A binder for this response regulator from Fulvivirga faced a mixed chemical problem. The site was a largely helical surface on which nonpolar side chains lay close to aspartates and lysines, so covering the greasy parts also meant accommodating the charges beside them. The binder was a nanobody (VHH). All structures and changes in binding here came from computation, and none was measured.

Target sequence: MKDTPLILLVEDDDIDAFIVHTMLLKFCGNCNIIRLKNGAEATDYFKNNTNQRPSIVLLDLIMPRMDGKEFLSEMQKDGELSKLPIVILSSSSSFCDMQECEDKGVLKYFVKPLTPDISKEIIHLASVA

Starting nanobody: QVQLQESGGGLVQPGGSLRLSCTASESIDNLLVMGWYRQISGKERELVARIGVSPDLTDYSDSVKGRFTITRDNTKNTVYLQMNSLKRGDTAVYYCNALLLTPDSLPPIWGQGTQVTVSS

Backbone model:
């Protein structure tokens, strides 16, 4: 049995974060979900938790205070963070956004709204990473 | 199956107030998020306000912040949108929306809509 999956949710919207947290825990009651509201919280998390590698980073591209694309680019510049599996959950269905994320090696791109099928797939990805 | 019924729309002058109500056919304790969207003629439906199970968990579009307040009354199975300082640009059909926790309730449930017209 693998360790309890750790999912880092990067999402600045409280309602969207609540939806993601509630839906994922419905299908994975033992998952550990930590929400990061922005890049500063993410930076603090990675500085303070060097022994605790997340199973995936679930990232919203559309964030008012920080562009999710900018955050994705910053993660790719770090040698250890660039190895983390990144899953996108975003309101954007733009082919340009999807292609840009694919070119940067994200594991999967999902378009909101979060459905039970997407939730189960996210949990599957987290358990095999 | 949960159904949503909106009420409270109507004609109001600029600067006026209206209160929209959205009543669910069943208990709203299982409604994860409820909210209001609006469709301005010729445009896509847009978010106005949302509220989670906690009354403090709210979200507003920038265009309505400070003017509109969303509240939730679980004893009446109703969500309210208090709309103050109405502007002509607020004229739209307003739709109540709910997201249930269970798979049977996905995608989100929509009401039939209620017209709000801001005109002098």
């Amino acid at each position: 049995m693998k360790d309890t999956p750790l999912i880092l949710l990067v999402e600045d919207d409280d309602i969207d974060a609540f939806i993601v947290h509630t839906m994922l825990l419905k299908f994975c009651g033992n998952c550990n979900i930590i929400r990061l509201k922005n890049g500063a919280e993410a930076t603090d998390y990675f500085k303070n938790n060097t022994n605790q590698r997340p199973s995936i980073v679930l990232l919203d591209l559309i964030m008012p205070r920080m562009d999710g694309k900018e955050f994705l680019s910053e993660m790719q510049k770090d040698g250890e963070l660039s190895k983390l599996p990144i899953v996108i959950l975003s309101s954007s269905s733009s082919f340009c956004d999807m292609q840009e994320c694919e070119d940067k090696g994200v594991l999967k791109y999902f378009v909101k709204p979060l459905t039970p099928d997407i939730s189960k797939e996210i949990i599957h990805l987290a358990s095999v990473a | 199956q949960v159904q949503l019924q909106e009420s409270g729309g109507g004609l109001v002058q600029p600067g006026g107030s209206l209160r929209l109500s959205c009543t669910a056919s069943e208990s709203i304790d299982n409604l994860l998020v409820m909210g209001w969207y609006r469709q301005i003629s010729g445009k896509e439906r847009e978010l106005v306000a949302r509220i989670g199970v906690s009354p403090d968990l709210t979200d507003y579009s920038d265009s309505v912040k400070g003017r509109f307040t969303i509240t939730r009354d679980n004893t009446k199975n109703t969500v309210y949108l208090q709309m103050n300082s109405l502007k002509r640009g607020d004229t739209a059909v307003y739709y109540c929306n709910a997201l249930l926790l269970t798979p049977d309730s996905l995608p989100p449930i929509w009401g039939q809509g209620t017209q709000v017209t801001v005109s002098s």

Residues were numbered sequentially along each chain, without an antibody numbering scheme. The starting nanobody had no reliable modelled placement on the target. It served as the first working design, and a candidate replaced the working design only when predicted to bind better.

With G52A made in the binder, predicted binding went up sharply. The complex now took a definite shape, with A52 of CDR2 resting against the target's F18. Alanine adds a methyl group and restricts a backbone that glycine leaves flexible, and either effect may have helped seat the loop. G52A was carried forward.

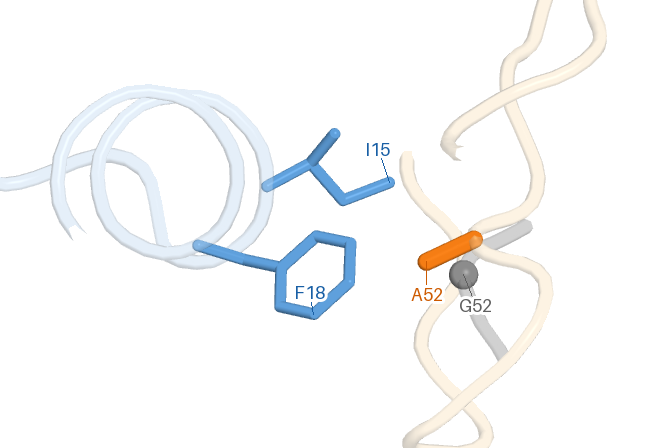
G52A near the target's I15 and F18, with the old side chain gray, the new one orange and target residues blue. Dashes in these pictures mark polar contacts in a single prediction; a bond that most other predictions lack is treated as absent in the text.

Were the binder to take on L101R+D104N, the predicted result would be a large loss of binding. In CDR3, L101 had lain against the target's M23 and K26, while D104 had no lasting contact. The candidate could not be placed reliably. An arginine beside a methionine and a lysine was a plausible cause, though the two edits were not separated.

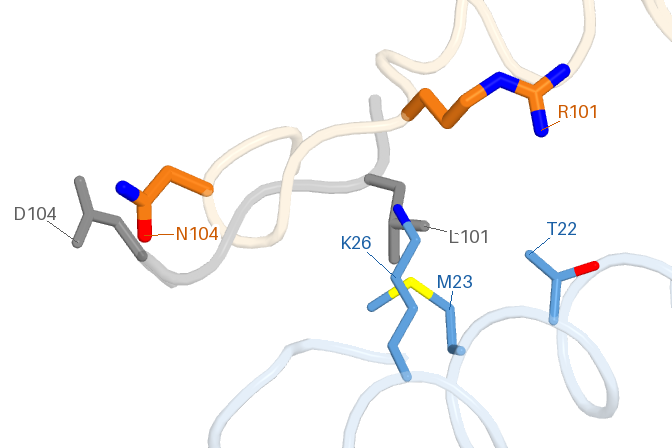
L101R+D104N, with the target's T22, M23 and K26.

After L101I, the computed affinity was about the same. Isoleucine kept leucine's contacts with the target's M23 and K26 and added T22. This patch apparently accepted either branching pattern, and the working design kept leucine.

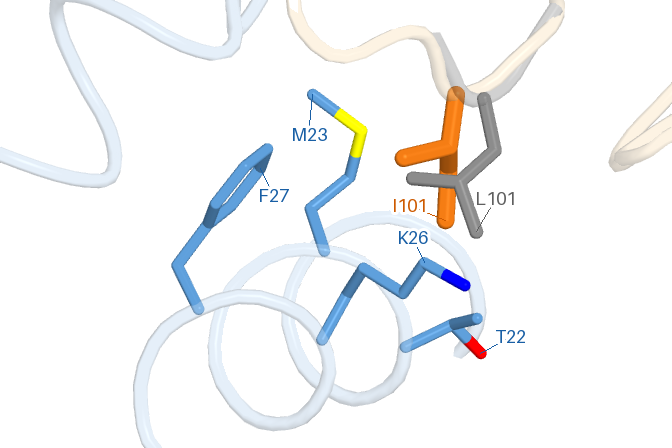
L101I, with the target's T22, M23, K26 and F27.

When the binder took on L101Y+S105N, its predicted engagement with the target was essentially preserved. Y101 reached the target's F27 as well as M23 and K26. Further along CDR3, N105 kept serine's hydrogen bonds to the target's D117, including the one to its backbone, and also touched P116. The wider contact brought no clear gain, and neither edit was kept.

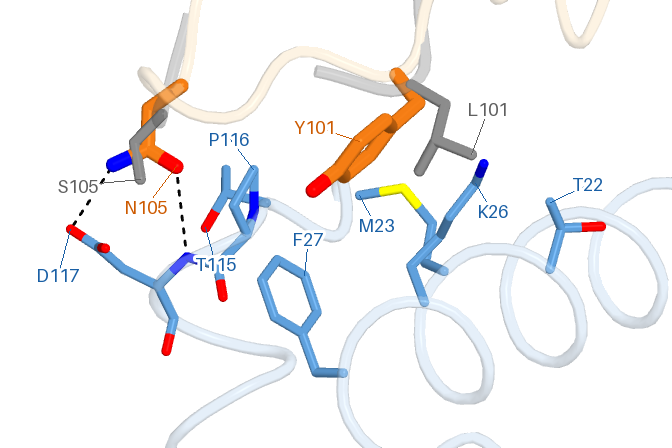
L101Y+S105N, with the target's T22, M23, K26, F27, T115, P116 and D117.

With L100R+P103D in CDR3, predicted binding went up. P103 had only grazed the target's F27, P116 and K120, whereas D103 formed a salt bridge with K26 and a backbone hydrogen bond to K120. Position 100 merely brushed the target's M23 as either leucine or arginine, and the binder's L57 gained contact with F18. A carboxylate among lysines seemed the likelier source of the gain, but neither edit was tried alone. Both entered the working design.

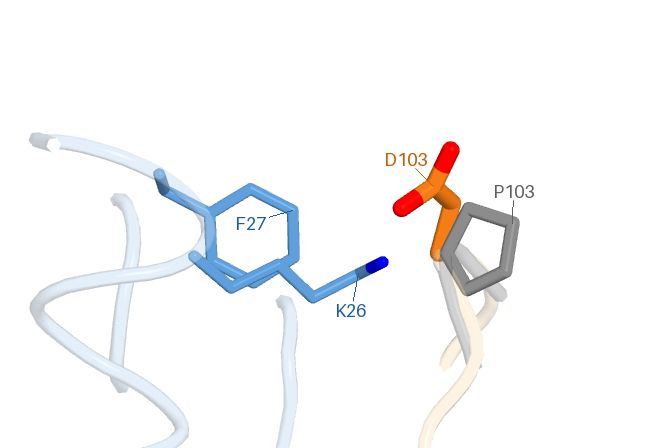
P103D, with the target's K26 and F27.

Were the binder to carry A52Y+P55I, the expected result would be a severe loss of binding. A52 and P55 had both pressed against the target's F18 from CDR2, and no dependable complex emerged once they were replaced. Tyrosine may have been too large for the space, or the loop may have needed proline's rigidity.

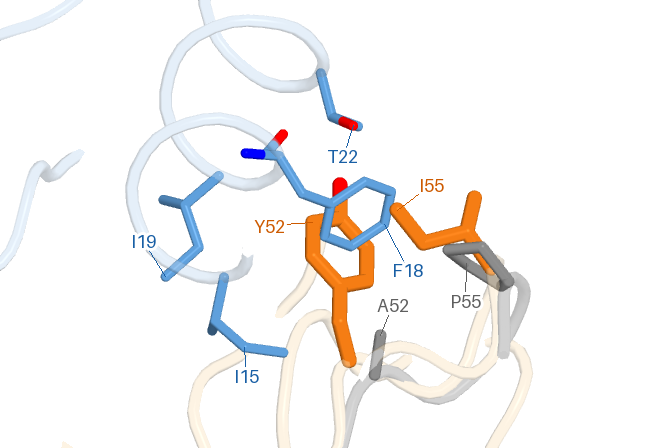
A52Y+P55I laid onto the earlier design's pose, with the target's I15, F18, I19 and T22.

After S54G, the predicted affinity was about the same. Neither serine nor glycine at this CDR2 position made lasting contact with the target, so there was probably little to lose. Serine stayed.

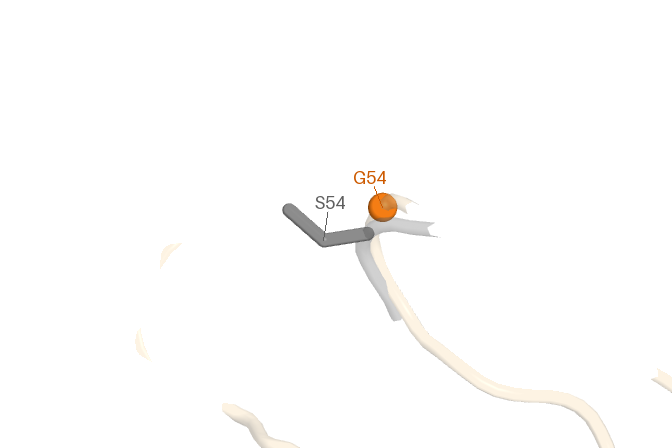
S54G, with no target residue close enough to be drawn.

When the binder took on L57I, its modelled engagement was preserved. Leucine in this CDR2 position touched the target's D14 and F18, and isoleucine added I15. Elsewhere, the binder's S105 gained contact with T115 and D103 lost its backbone hydrogen bond to K120. These small shifts gave no net benefit, and the working design was unchanged.

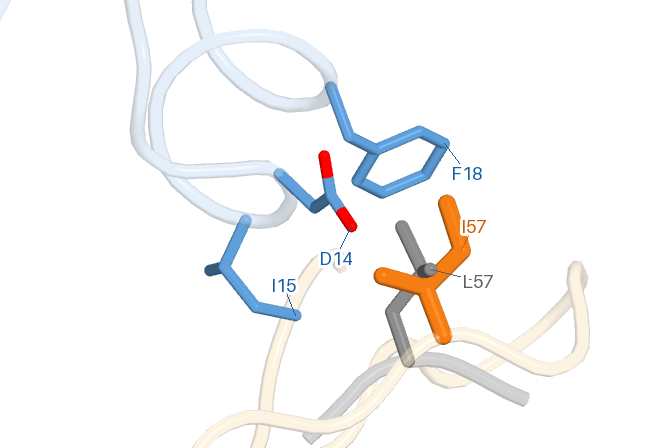
L57I, with the target's D14, I15 and F18.

With L57I+S105Y, predicted binding stayed put. I57 again reached the target's I15. Y105 gave up serine's hydrogen bonds to D117 and lay against the target's T115 and P116, while the binder's L32 lost touch with M23. The ring's packing may have roughly repaid the lost polar contacts. The candidate was set aside.

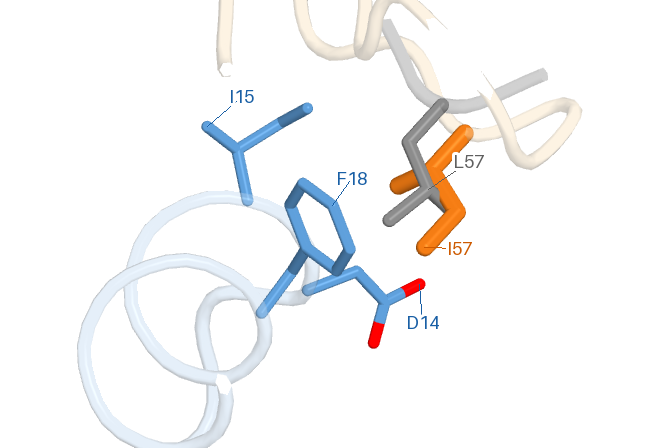
L57I from L57I+S105Y, with the target's D14, I15 and F18.

Were the binder to take on L101F, the predicted result would be no real change in binding. Leucine in the working design contacted the target's T22 and K26, and phenylalanine added M23. The binder's P108 also met P113, while D103 lost its bond to K120. A single ring seemed to fit here without offering an advantage, so leucine remained.

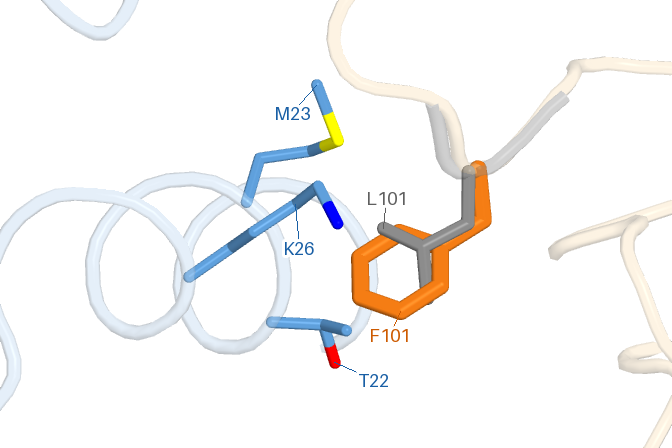
L101F, with the target's T22, M23 and K26.

After V33R, the computed affinity was much lower. V33 in CDR1 had nestled against the target's I15, F18 and I19, and arginine retained only I19. The binder's S105 also lost its hydrogen bond to the backbone of D117. A long, charged side chain was presumably a poor match for this nonpolar cluster, which compact valine had covered well.

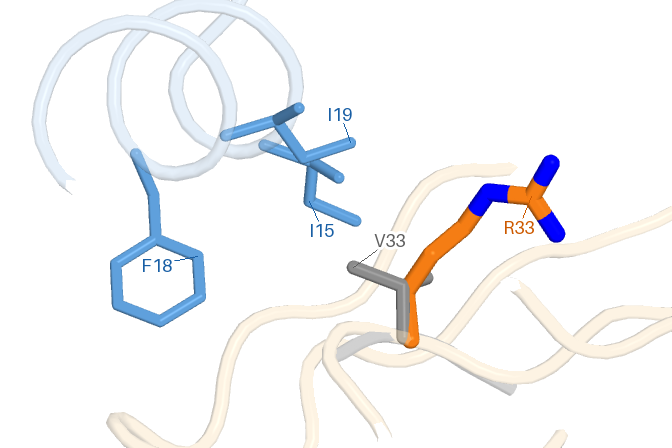
V33R, with the target's I15, F18 and I19.

When the binder took on L57I+P107D+P108D, its engagement was predicted to be preserved. I57 added the target's I15 as before. In CDR3, P107 had no lasting contact and P108 only skimmed the target's P113, and neither aspartate found a partner. The binder also lost L32's contact with M23 and the hydrogen bonds from D103 to K120 and from S105 to the D117 backbone. Those contacts appeared dispensable, but with no gain the edits were dropped.

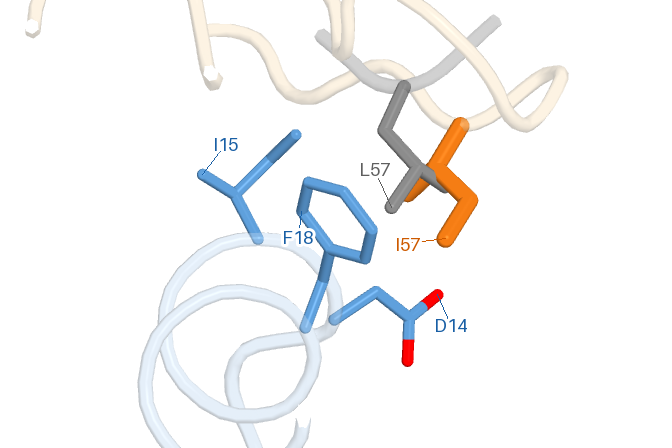
L57I from L57I+P107D+P108D, with the target's D14, I15 and F18.

With L57I+T102G+S105Y, predicted binding went up. I57 touched the target's D14, I15 and F18, and Y105 again exchanged the D117 hydrogen bonds for T115 and P116. Since L57I+S105Y had been neutral, the difference pointed to T102G, at least in their company. The contacts did not explain it: position 102 only grazed the target's K26, F27 and P116 before and after, and the binder's L32 and L99 lost M23 and I19, respectively. Glycine may have let CDR3 bend more comfortably. All three edits were carried forward.

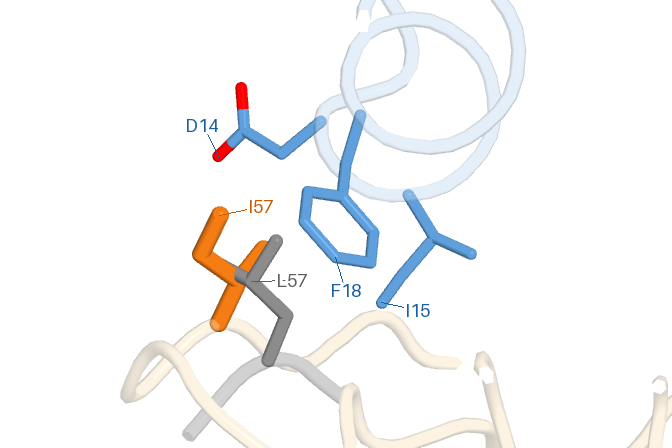
L57I from L57I+T102G+S105Y, with the target's D14, I15 and F18.

Were the binder to take on Y105R, the modelled result would be a large loss of binding. Tyrosine's contacts with the target's T115 and P116 vanished, and arginine found no stable partner, even with D117 nearby. The binder's D103 lost its salt bridge to K26 and L101 lost M23, although L32 and L99 regained their contacts. Serine, asparagine and tyrosine had each held this edge of the site in some way, and losing that hold may have unsettled the loop.

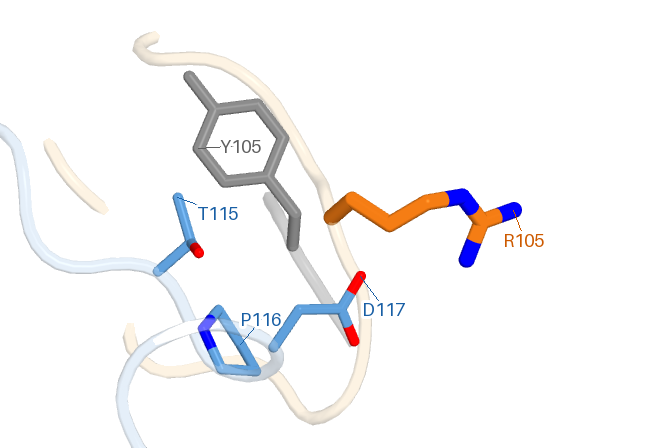
Y105R, with the target's T115, P116 and D117.

After A52F+G102R, the predicted affinity was far lower. A52 had sat against the target's F18 and G102 just within reach of K26, F27 and P116, and the candidate had no trustworthy bound arrangement. A ring at 52 could have crowded F18, as suspected for tyrosine, but arginine at 102 also put bulk and positive charge near a lysine. Either could have been responsible.

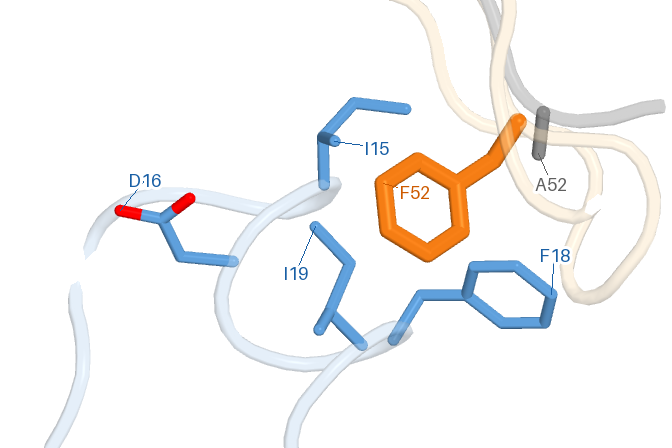
A52F from A52F+G102R laid onto the earlier design's pose, with the target's I15, D16, F18 and I19.

When the binder took on L101W, its predicted engagement was impaired. Tryptophan kept the target's M23 and K26 and added T22, and the binder's L99 regained I19, so the contacts alone did not account for the decline. Isoleucine, phenylalanine and tyrosine had been tolerated in earlier designs, suggesting that the double ring was too bulky, at least in this version of the loop.

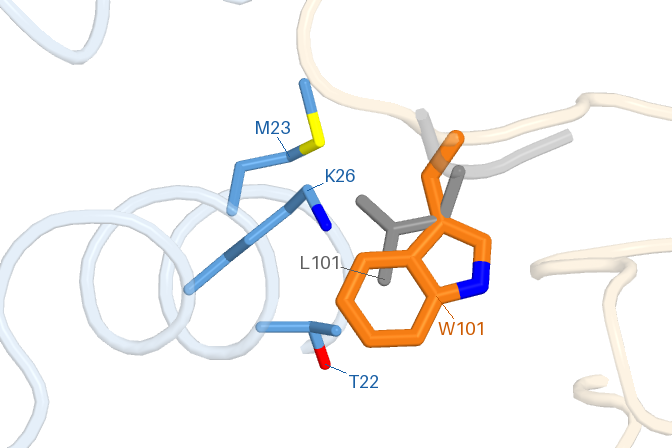
L101W, with the target's T22, M23 and K26.

With L32Y+R50E, predicted binding went down steeply. L32 in CDR1 had covered the target's F18, I19 and T22, while R50 in CDR2 had formed salt bridges with D13 and D16 and leaned on I15. No convincing complex remained. Glutamate would have faced two like charges, a likely penalty, though crowding by tyrosine could have contributed.

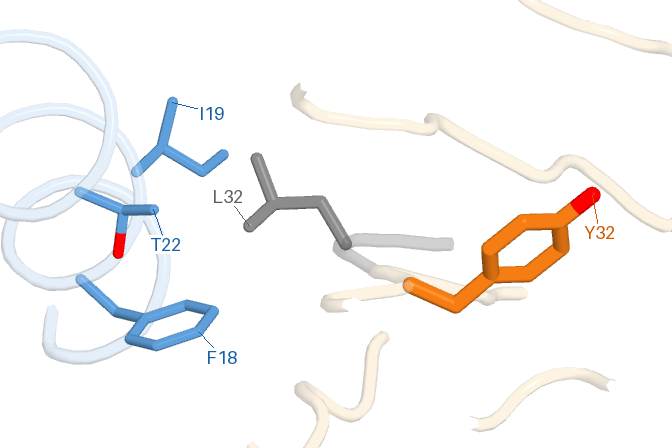
L32Y from L32Y+R50E laid onto the earlier design's pose, with the target's F18, I19 and T22.

The best design overall was the one reached with L57I+T102G+S105Y, which also carried G52A, L100R and P103D. It was predicted to bind far better than the start, with an interface modelled at moderate confidence.

Final nanobody: QVQLQESGGGLVQPGGSLRLSCTASESIDNLLVMGWYRQISGKERELVARIAVSPDITDYSDSVKGRFTITRDNTKNTVYLQMNSLKRGDTAVYYCNALRLGDDYLPPIWGQGTQVTVSS

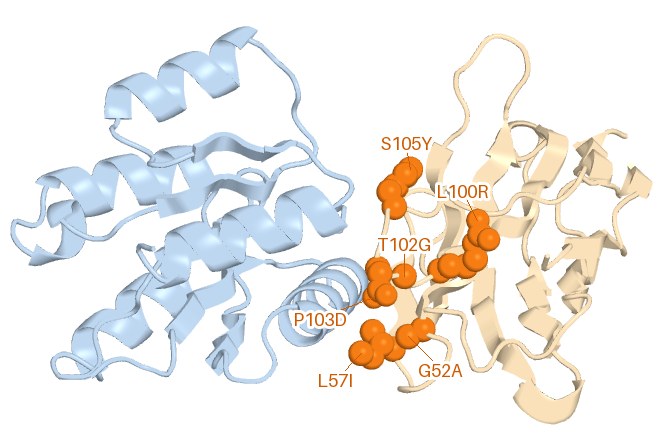
The whole final complex, with the target pale blue, the binder pale orange and side chains that differ from the start as orange spheres.

The predictions favored a binder that covered the target's I15, F18 and I19 with modest nonpolar side chains: L32, V33, A52, P55 and leucine or isoleucine at 57. Complementary charges flanked this core, with the binder's R50 facing D13 and D16, and D103 facing K26. The binder's D59 touched I15 but sat near the like charge of D13, and no edit tested it. In CDR3, the predictions favored a hydrophobic residue smaller than tryptophan at 101 against the target's M23 and K26, glycine at 102, and a residue at 105 able to lie on T115 and P116 or hydrogen-bond to D117.

They argued against arginine at binder positions 33 and 105 and tryptophan at 101. Rings at 32 or 52, isoleucine at 55, glutamate at 50 and arginine at 101 or 102 were also suspect, though each appeared only in a paired edit. Extra contacts alone often left predicted binding unchanged, and matching size and charge to each patch seemed to matter more.